User: What is the target?

Expert: It is the bacterial UPF0335 protein Sala_0339, or possibly one domain of it.

User: Here are the sequences. Where does my 72-residue minibinder sit?

Target: MSEATVSDEQLRLFIERIERLEEEKKGIADDIRDTYNEAKSQGYDPKIMRQIVRLRKLPPHDRKEMEAILDVYKSALGID

Starting binder: SNALEEQAKSAIRFAERMKQYFESELAEAKASDDDDDDNEDDIEFLQSMISEMSGALRVLHEQLRQIQAQNQ

Co-folded model of the target and the binder:
């Protein structure tokens, strides 16, 4: 077996692994979208839900500290 | 220079860290090739959070300047 043949085979194996992982990623993304759609059909608001999910990625202490700072200064910023 | 000055500096460092976090998330959302309504909602929310952090920083920097002027 030549070096070129072994190198081509290893490249193909990496490509196939990446393609499989990308299919799994798309499947998970589709499942997430379907979950938001199911919640929407039950009367929840996906826009608000996405905001909650993103904020919950912050550690709870950081989220609370940010909210406290914003509460103190919102009127000074002219933001309702 | 006391505790008030250090509290203002700490709040500034925290707000800068939060702004940087949201800017990094915004860059990721913009680099995504997803063009659906969910990604646009994420970008809008992240931009709002960056704007809020920027405003808080302006107020905090003014407060720090006033504290430092009193300490001279």

Expert: Its two helices lie against a mostly helical site. The target offers a basic stretch including K47, R50, R54 and K57, acidic D62 and E65, and nonpolar surface around L55, L58, M66, I69, L70 and Y73. All structures and binding changes here are computed, with no measurement to confirm them.

User: For the first trial, I'm planning F to W at position 45 and M to F at position 53, on the binder's second helix. F45 touches target Q51, R54 and L55, and M53 touches M66 and L70. What happens to binding?

Expert: Predicted binding increases, making this the working design that further replacements build on. Both rings keep those partners, perhaps covering them more fully, though neither earns credit alone.

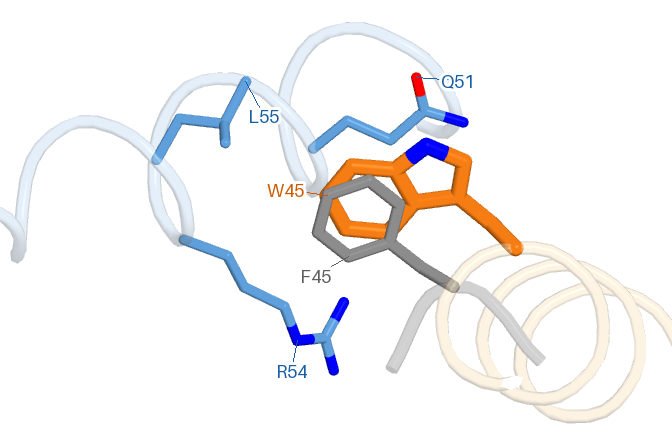
F to W at position 45, with the old side chain gray, the new one orange, and target Q51, R54 and L55 blue. The close-ups each come from a single predicted structure, whose polar contacts are dashed; the text goes by what most predictions agree on, which may be fewer bonds.

User: Do W to N at position 45 and E to W at position 52 favour binding or disfavour it? W45 covers target Q51, R54 and L55, and E52 salt-bridges K74.

Expert: They strongly disfavour it in the prediction, and no reliable pose emerges. Losing the large ring at 45 is a plausible cause.

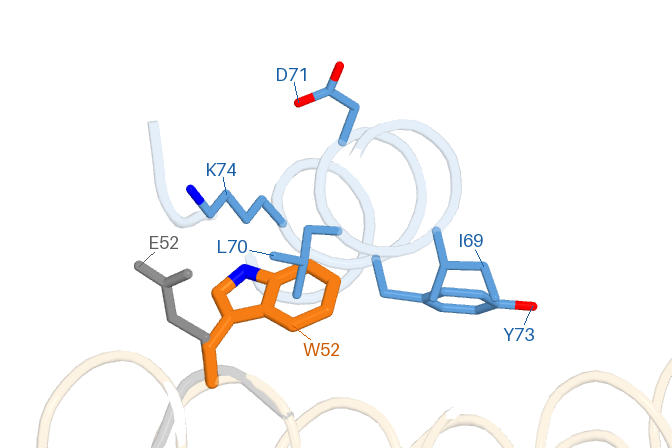
E to W at position 52, overlaid on the earlier pose near target L70, Y73 and K74.

User: Do F to R at position 14 and D to R at position 38 improve binding, or are they a liability? First-helix F14 contacts target D62, E65, M66 and I69, while D38 pairs with R50.

Expert: They're a predicted liability. R14 salt-bridges target E65 but abandons the other partners, and R38 sits near target R33 and R50. Lost packing and charge repulsion probably both contribute.

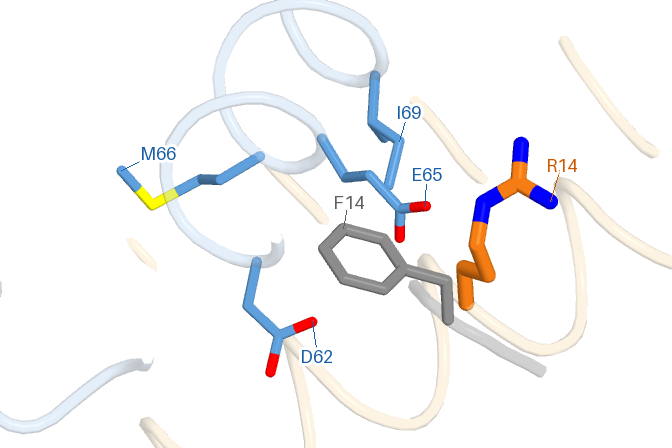
F to R at position 14, beside target D62, E65, M66 and I69.

User: I'm planning A to F at position 11 and Q to L at position 63. A11 grazes target I69, and Q63 hydrogen-bonds to Y73. What happens?

Expert: Computed binding decreases sharply. F11 reaches target A68, I69 and V72, but the hydrogen bond goes and binder F53 leaves target L70. The added bulk may unseat the neighbouring helix.

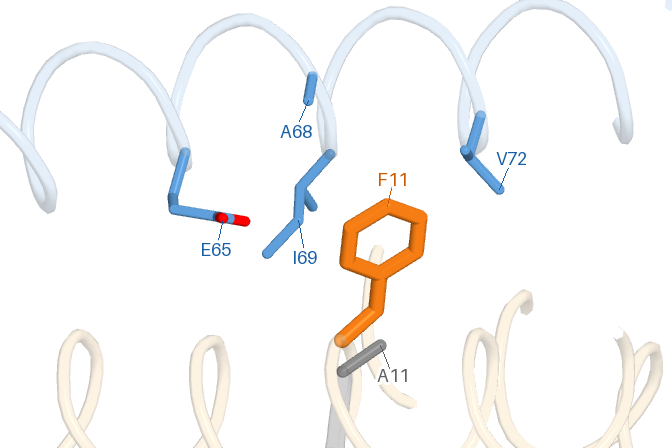
A to F at position 11, beside target A68, I69 and V72.

User: Do Y to I at position 21 and F to R at position 53 favour binding? Y21 touches target K57 and L58 and hydrogen-bonds to R54's backbone, while F53 rests on M66 and L70.

Expert: They heavily disfavour predicted binding, leaving the placement uncertain. A charge against that nonpolar patch is probably costly.

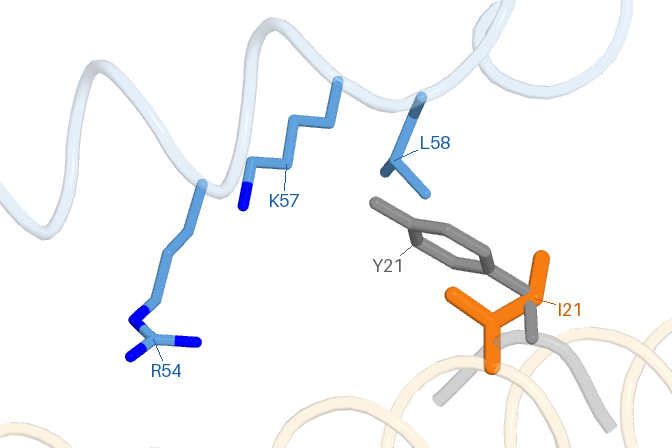
Y to I at position 21, beside target R54, K57 and L58.

User: Do Y to W at position 21 and D to A at position 38 improve binding? Y21 meets target R54, K57 and L58, and D38 salt-bridges R50.

Expert: They improve modelled binding and join the working design. W21 lies against target R54 and L58, and A38 still touches R50, which now pairs with binder D41. The broader ring may help while D41 covers for the missing acid.

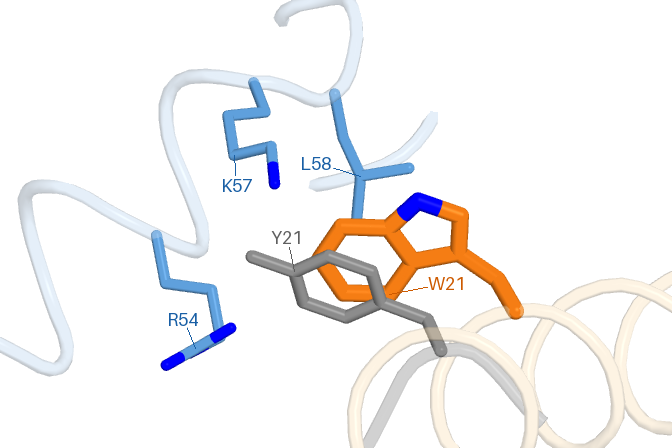
Y to W at position 21, beside target R54, K57 and L58.

User: I'm planning D to Q at position 36 and W to V at position 45. Loop residue D36 pairs with target R33, and W45 covers Q51, R54 and L55. What happens?

Expert: Predicted binding drops steeply, with no dependable pose. Valine, like asparagine, is probably too small to replace the ring.

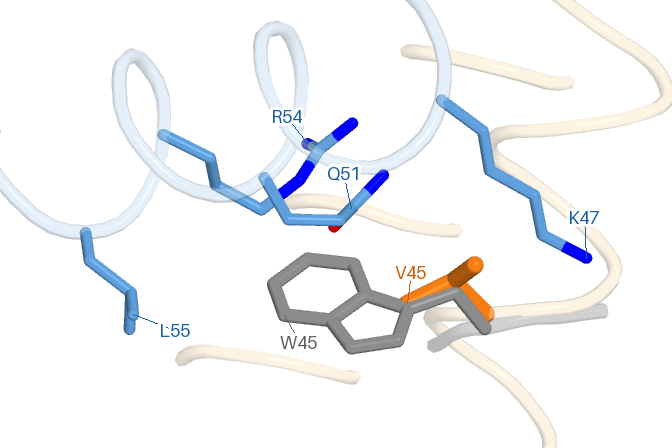
W to V at position 45, beside target Q51, R54 and L55.

User: Do D to L at position 36 and L to I at position 46 favour binding or disfavour it? D36 pairs with target R33, and L46 touches R54.

Expert: Neither, the prediction suggests, so the working design stands. I46 keeps target R54, while L36 loses a salt bridge that appears dispensable.

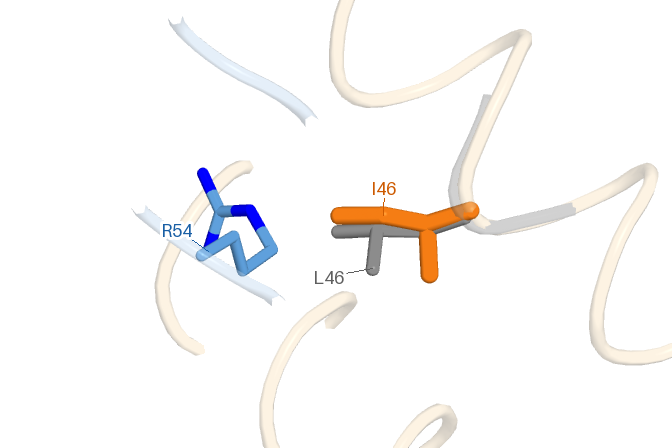
L to I at position 46, beside target R54.

User: Are E to V at position 25 and F to W at position 53 an improvement or a liability? E25 salt-bridges target R54 and K57, and F53 contacts M66 and L70.

Expert: A large predicted liability. V25 touches target R54 but forms neither bridge, and W53 keeps only M66. Lost charge pairing and an oversized ring could each matter.

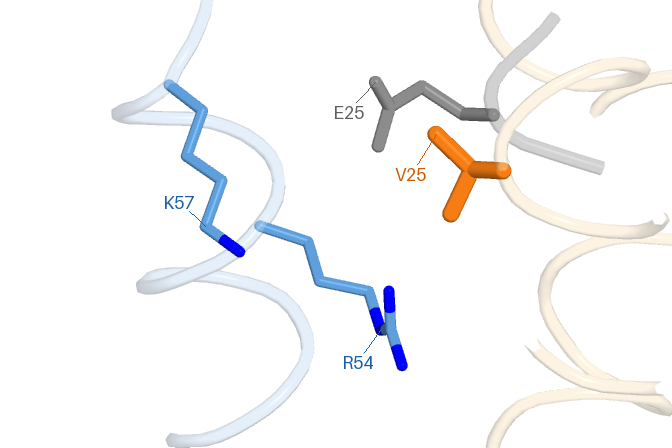
E to V at position 25, beside target R54 and K57.

User: I'm planning A to V at position 29 and L to F at position 60. Neither has a consistent target contact in the working design. What happens?

Expert: Computed binding increases, and both are carried forward. F60 nestles against target I69, V72 and Y73, whereas V29 only brushes R54. The ring's nonpolar packing seems the likelier cause, though it isn't tested alone.

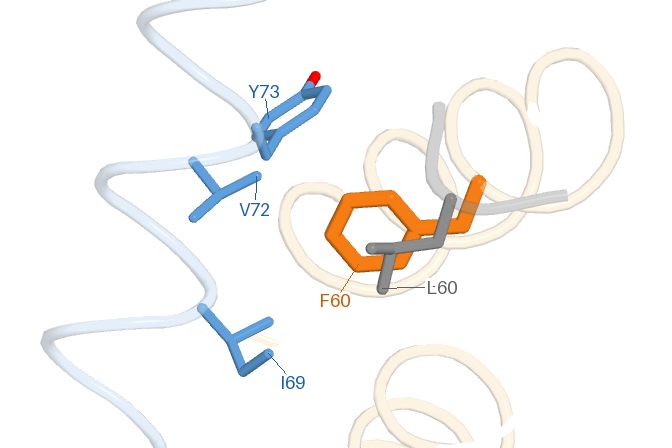
L to F at position 60, beside target I69, V72 and Y73.

User: Do N to T at position 2 and I to A at position 43 favour binding? Neither residue steadily touches the target.

Expert: Predicted binding is about the same, so they aren't kept. The new residues also lack lasting contacts, which probably explains it.

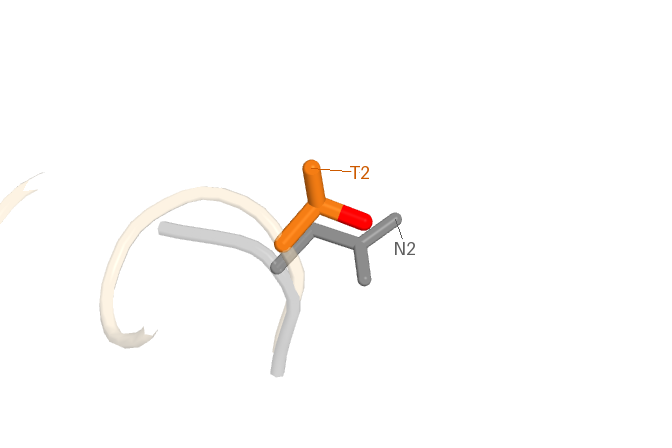
N to T at position 2, with no target residue close enough to draw.

User: Do A to S at position 15 and E to Q at position 52 help or hurt? A15 has no regular partner, and E52 now only skims target L70, Y73 and K74.

Expert: Neither; they're modelled as neutral and left out. S15 grazes target I69 and Q52 keeps the same faint contacts, so both look peripheral.

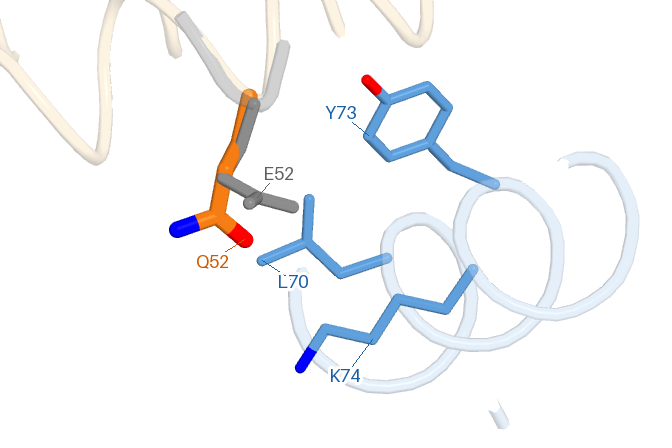
E to Q at position 52, beside target L70, Y73 and K74.

User: I'm planning E to H at position 28 and F to H at position 60. E28 pairs with target K57, and F60 covers I69, V72 and Y73. What happens?

Expert: Predicted binding falls greatly. Neither histidine holds a contact, and binder A56 and V59 lose target Y73. Histidine is probably too polar for that patch and cannot replace the acid's charge.

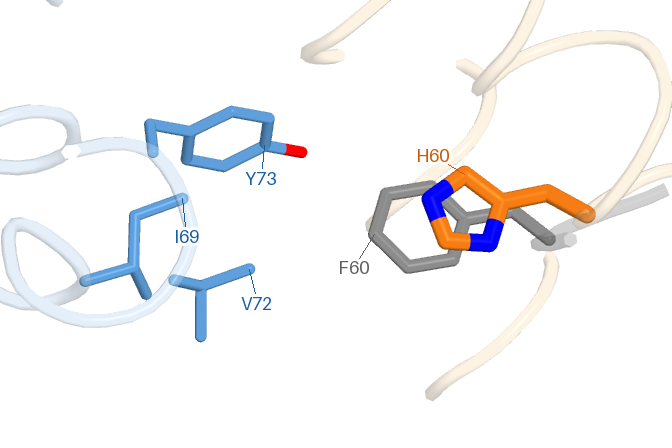
F to H at position 60, beside target I69, V72 and Y73.

User: Do R to H at position 17 and W to G at position 21 favour binding? R17 salt-bridges target D62, and W21 lies on R54 and L58.

Expert: They strongly disfavour computed binding, and no trustworthy pose remains. Glycine removes the ring and may loosen the helix, while histidine probably forfeits the bridge.

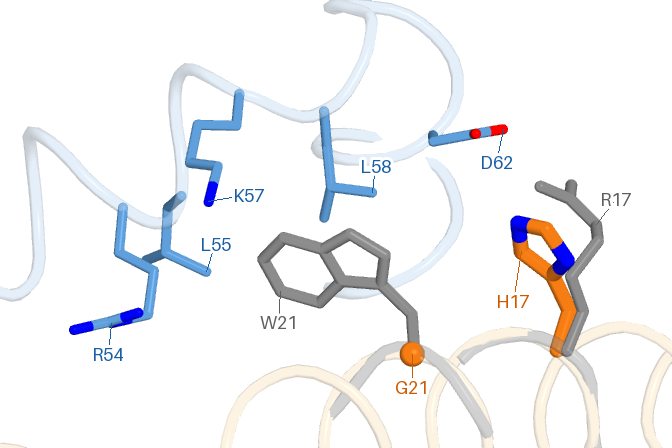
W to G at position 21 and R to H at position 17, overlaid on the earlier pose near target R54, L58 and D62.

User: Are F to Y at position 22 and Q to L at position 63 an improvement or a liability? F22 contacts target L55 and M66, and Q63 now just brushes A76.

Expert: A severe predicted liability, with no clear placement. Burying a hydroxyl may be costly, though L63 also appears in an earlier poor variant.

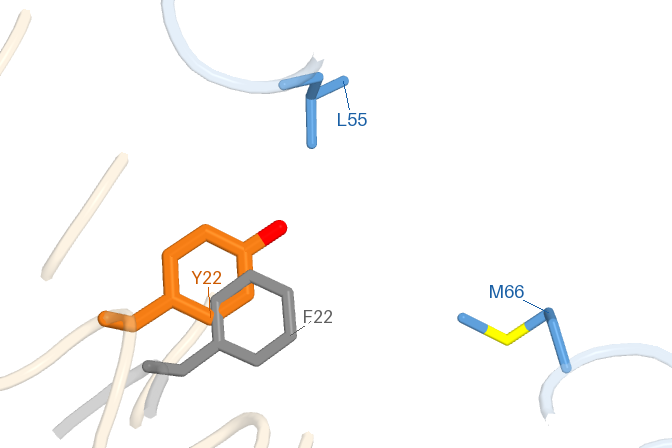
F to Y at position 22, beside target L55 and M66.

User: I'm planning M to N at position 18 and E to W at position 25. M18 touches target L58, and E25 bridges R54 and K57. What happens?

Expert: Binding is expected to decrease sharply, and the pose is unresolved. Removing this acid again looks costly, as may putting a polar group beside target L58.

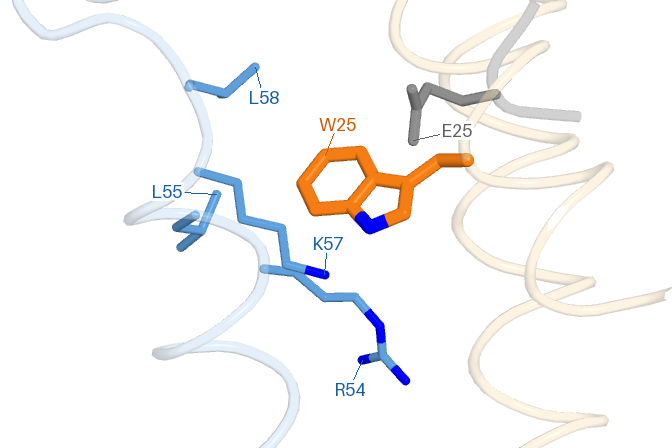
E to W at position 25, beside target R54, K57 and L58.

User: Do A to E at position 38 and Q to Y at position 63 favour binding or disfavour it? A38 touches target R50, and Q63 grazes A76.

Expert: Neither, by prediction, so the working design stays. E38 still touches target R50 and Y63 finds no stable partner, suggesting neither adds much.

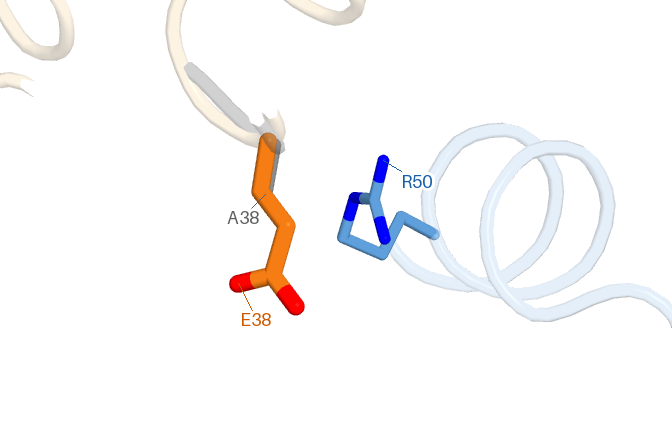
A to E at position 38, beside target R50.

User: Do W to F at position 21 and E to Q at position 52 improve binding? W21 contacts target R54 and L58, and E52 skims L70, Y73 and K74.

Expert: They're predicted to be neutral and aren't adopted. F21 rests on target K57 and L58, so a smaller aromatic ring apparently suffices.

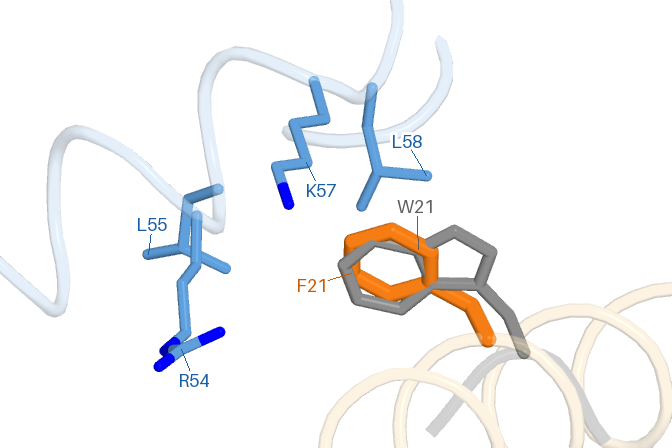
W to F at position 21, beside target R54, K57 and L58.

User: I'm planning F to Y at position 14 and L to V at position 46. F14 meets target D62, E65, M66 and I69, and L46 touches R54. What happens?

Expert: Modelled binding decreases. Y14 hydrogen-bonds to target D62 and keeps E65 but loses M66 and I69, while V46 hardly reaches R54. The new bond seemingly cannot repay the lost packing.

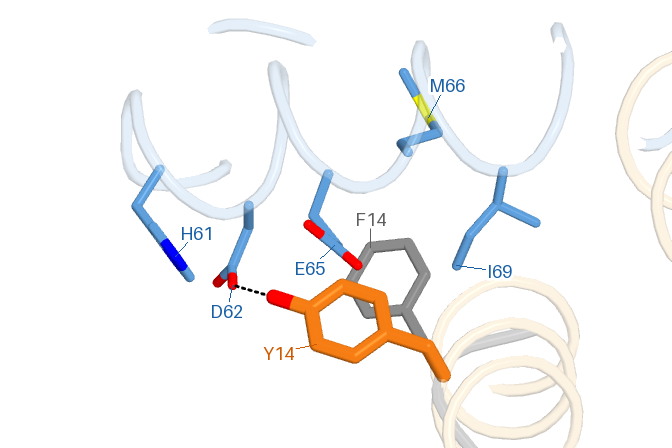
F to Y at position 14, beside target D62, E65, M66 and I69.

User: Which design is best overall?

Expert: The working design carrying W21, V29, A38, W45, F53 and F60. It is predicted to bind far better than the start, with a confidently modelled interface.

Its sequence: SNALEEQAKSAIRFAERMKQWFESELAEVKASDDDDDANEDDIEWLQSMISEFSGALRVFHEQLRQIQAQNQ

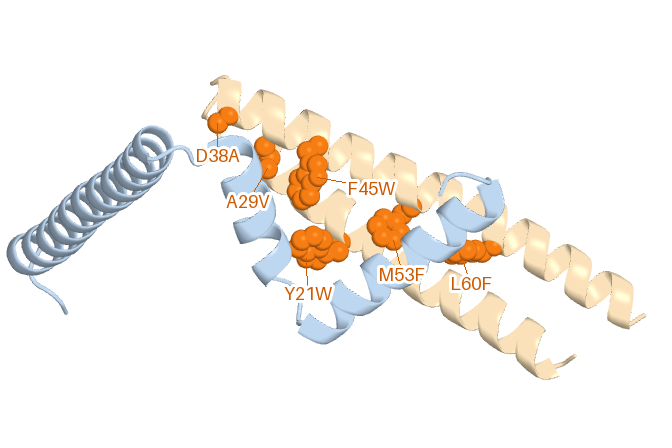
The whole complex, with the target pale blue, the binder pale orange, and side chains that differ from the start as orange spheres.

User: What does this target want from a binder?

Expert: The predictions favour aromatic rings along both binder helices, although paired replacements leave individual roles inferred. On the first, F14 covers target M66 and I69, W or F at 21 covers L58, and F22 meets L55 and M66. On the second, W45 lies over target Q51, R54 and L55, F53 over M66 and L70, and F60 over I69, V72 and Y73.

They also favour keeping complementary charges: binder E25, E28, D41 and D42 facing the target's R50, R54 and K57, and binder R17 facing target D62. Binder positions 2, 15, 36 and 43 look tolerant.

They argue against small side chains at binder positions 21 and 45, polar or charged groups at 14, 18, 22, 53 and 60, and losing the acid at 25. Extra bulk at 11 or 53, arginine at 38 and leucine at 63 are also suspect.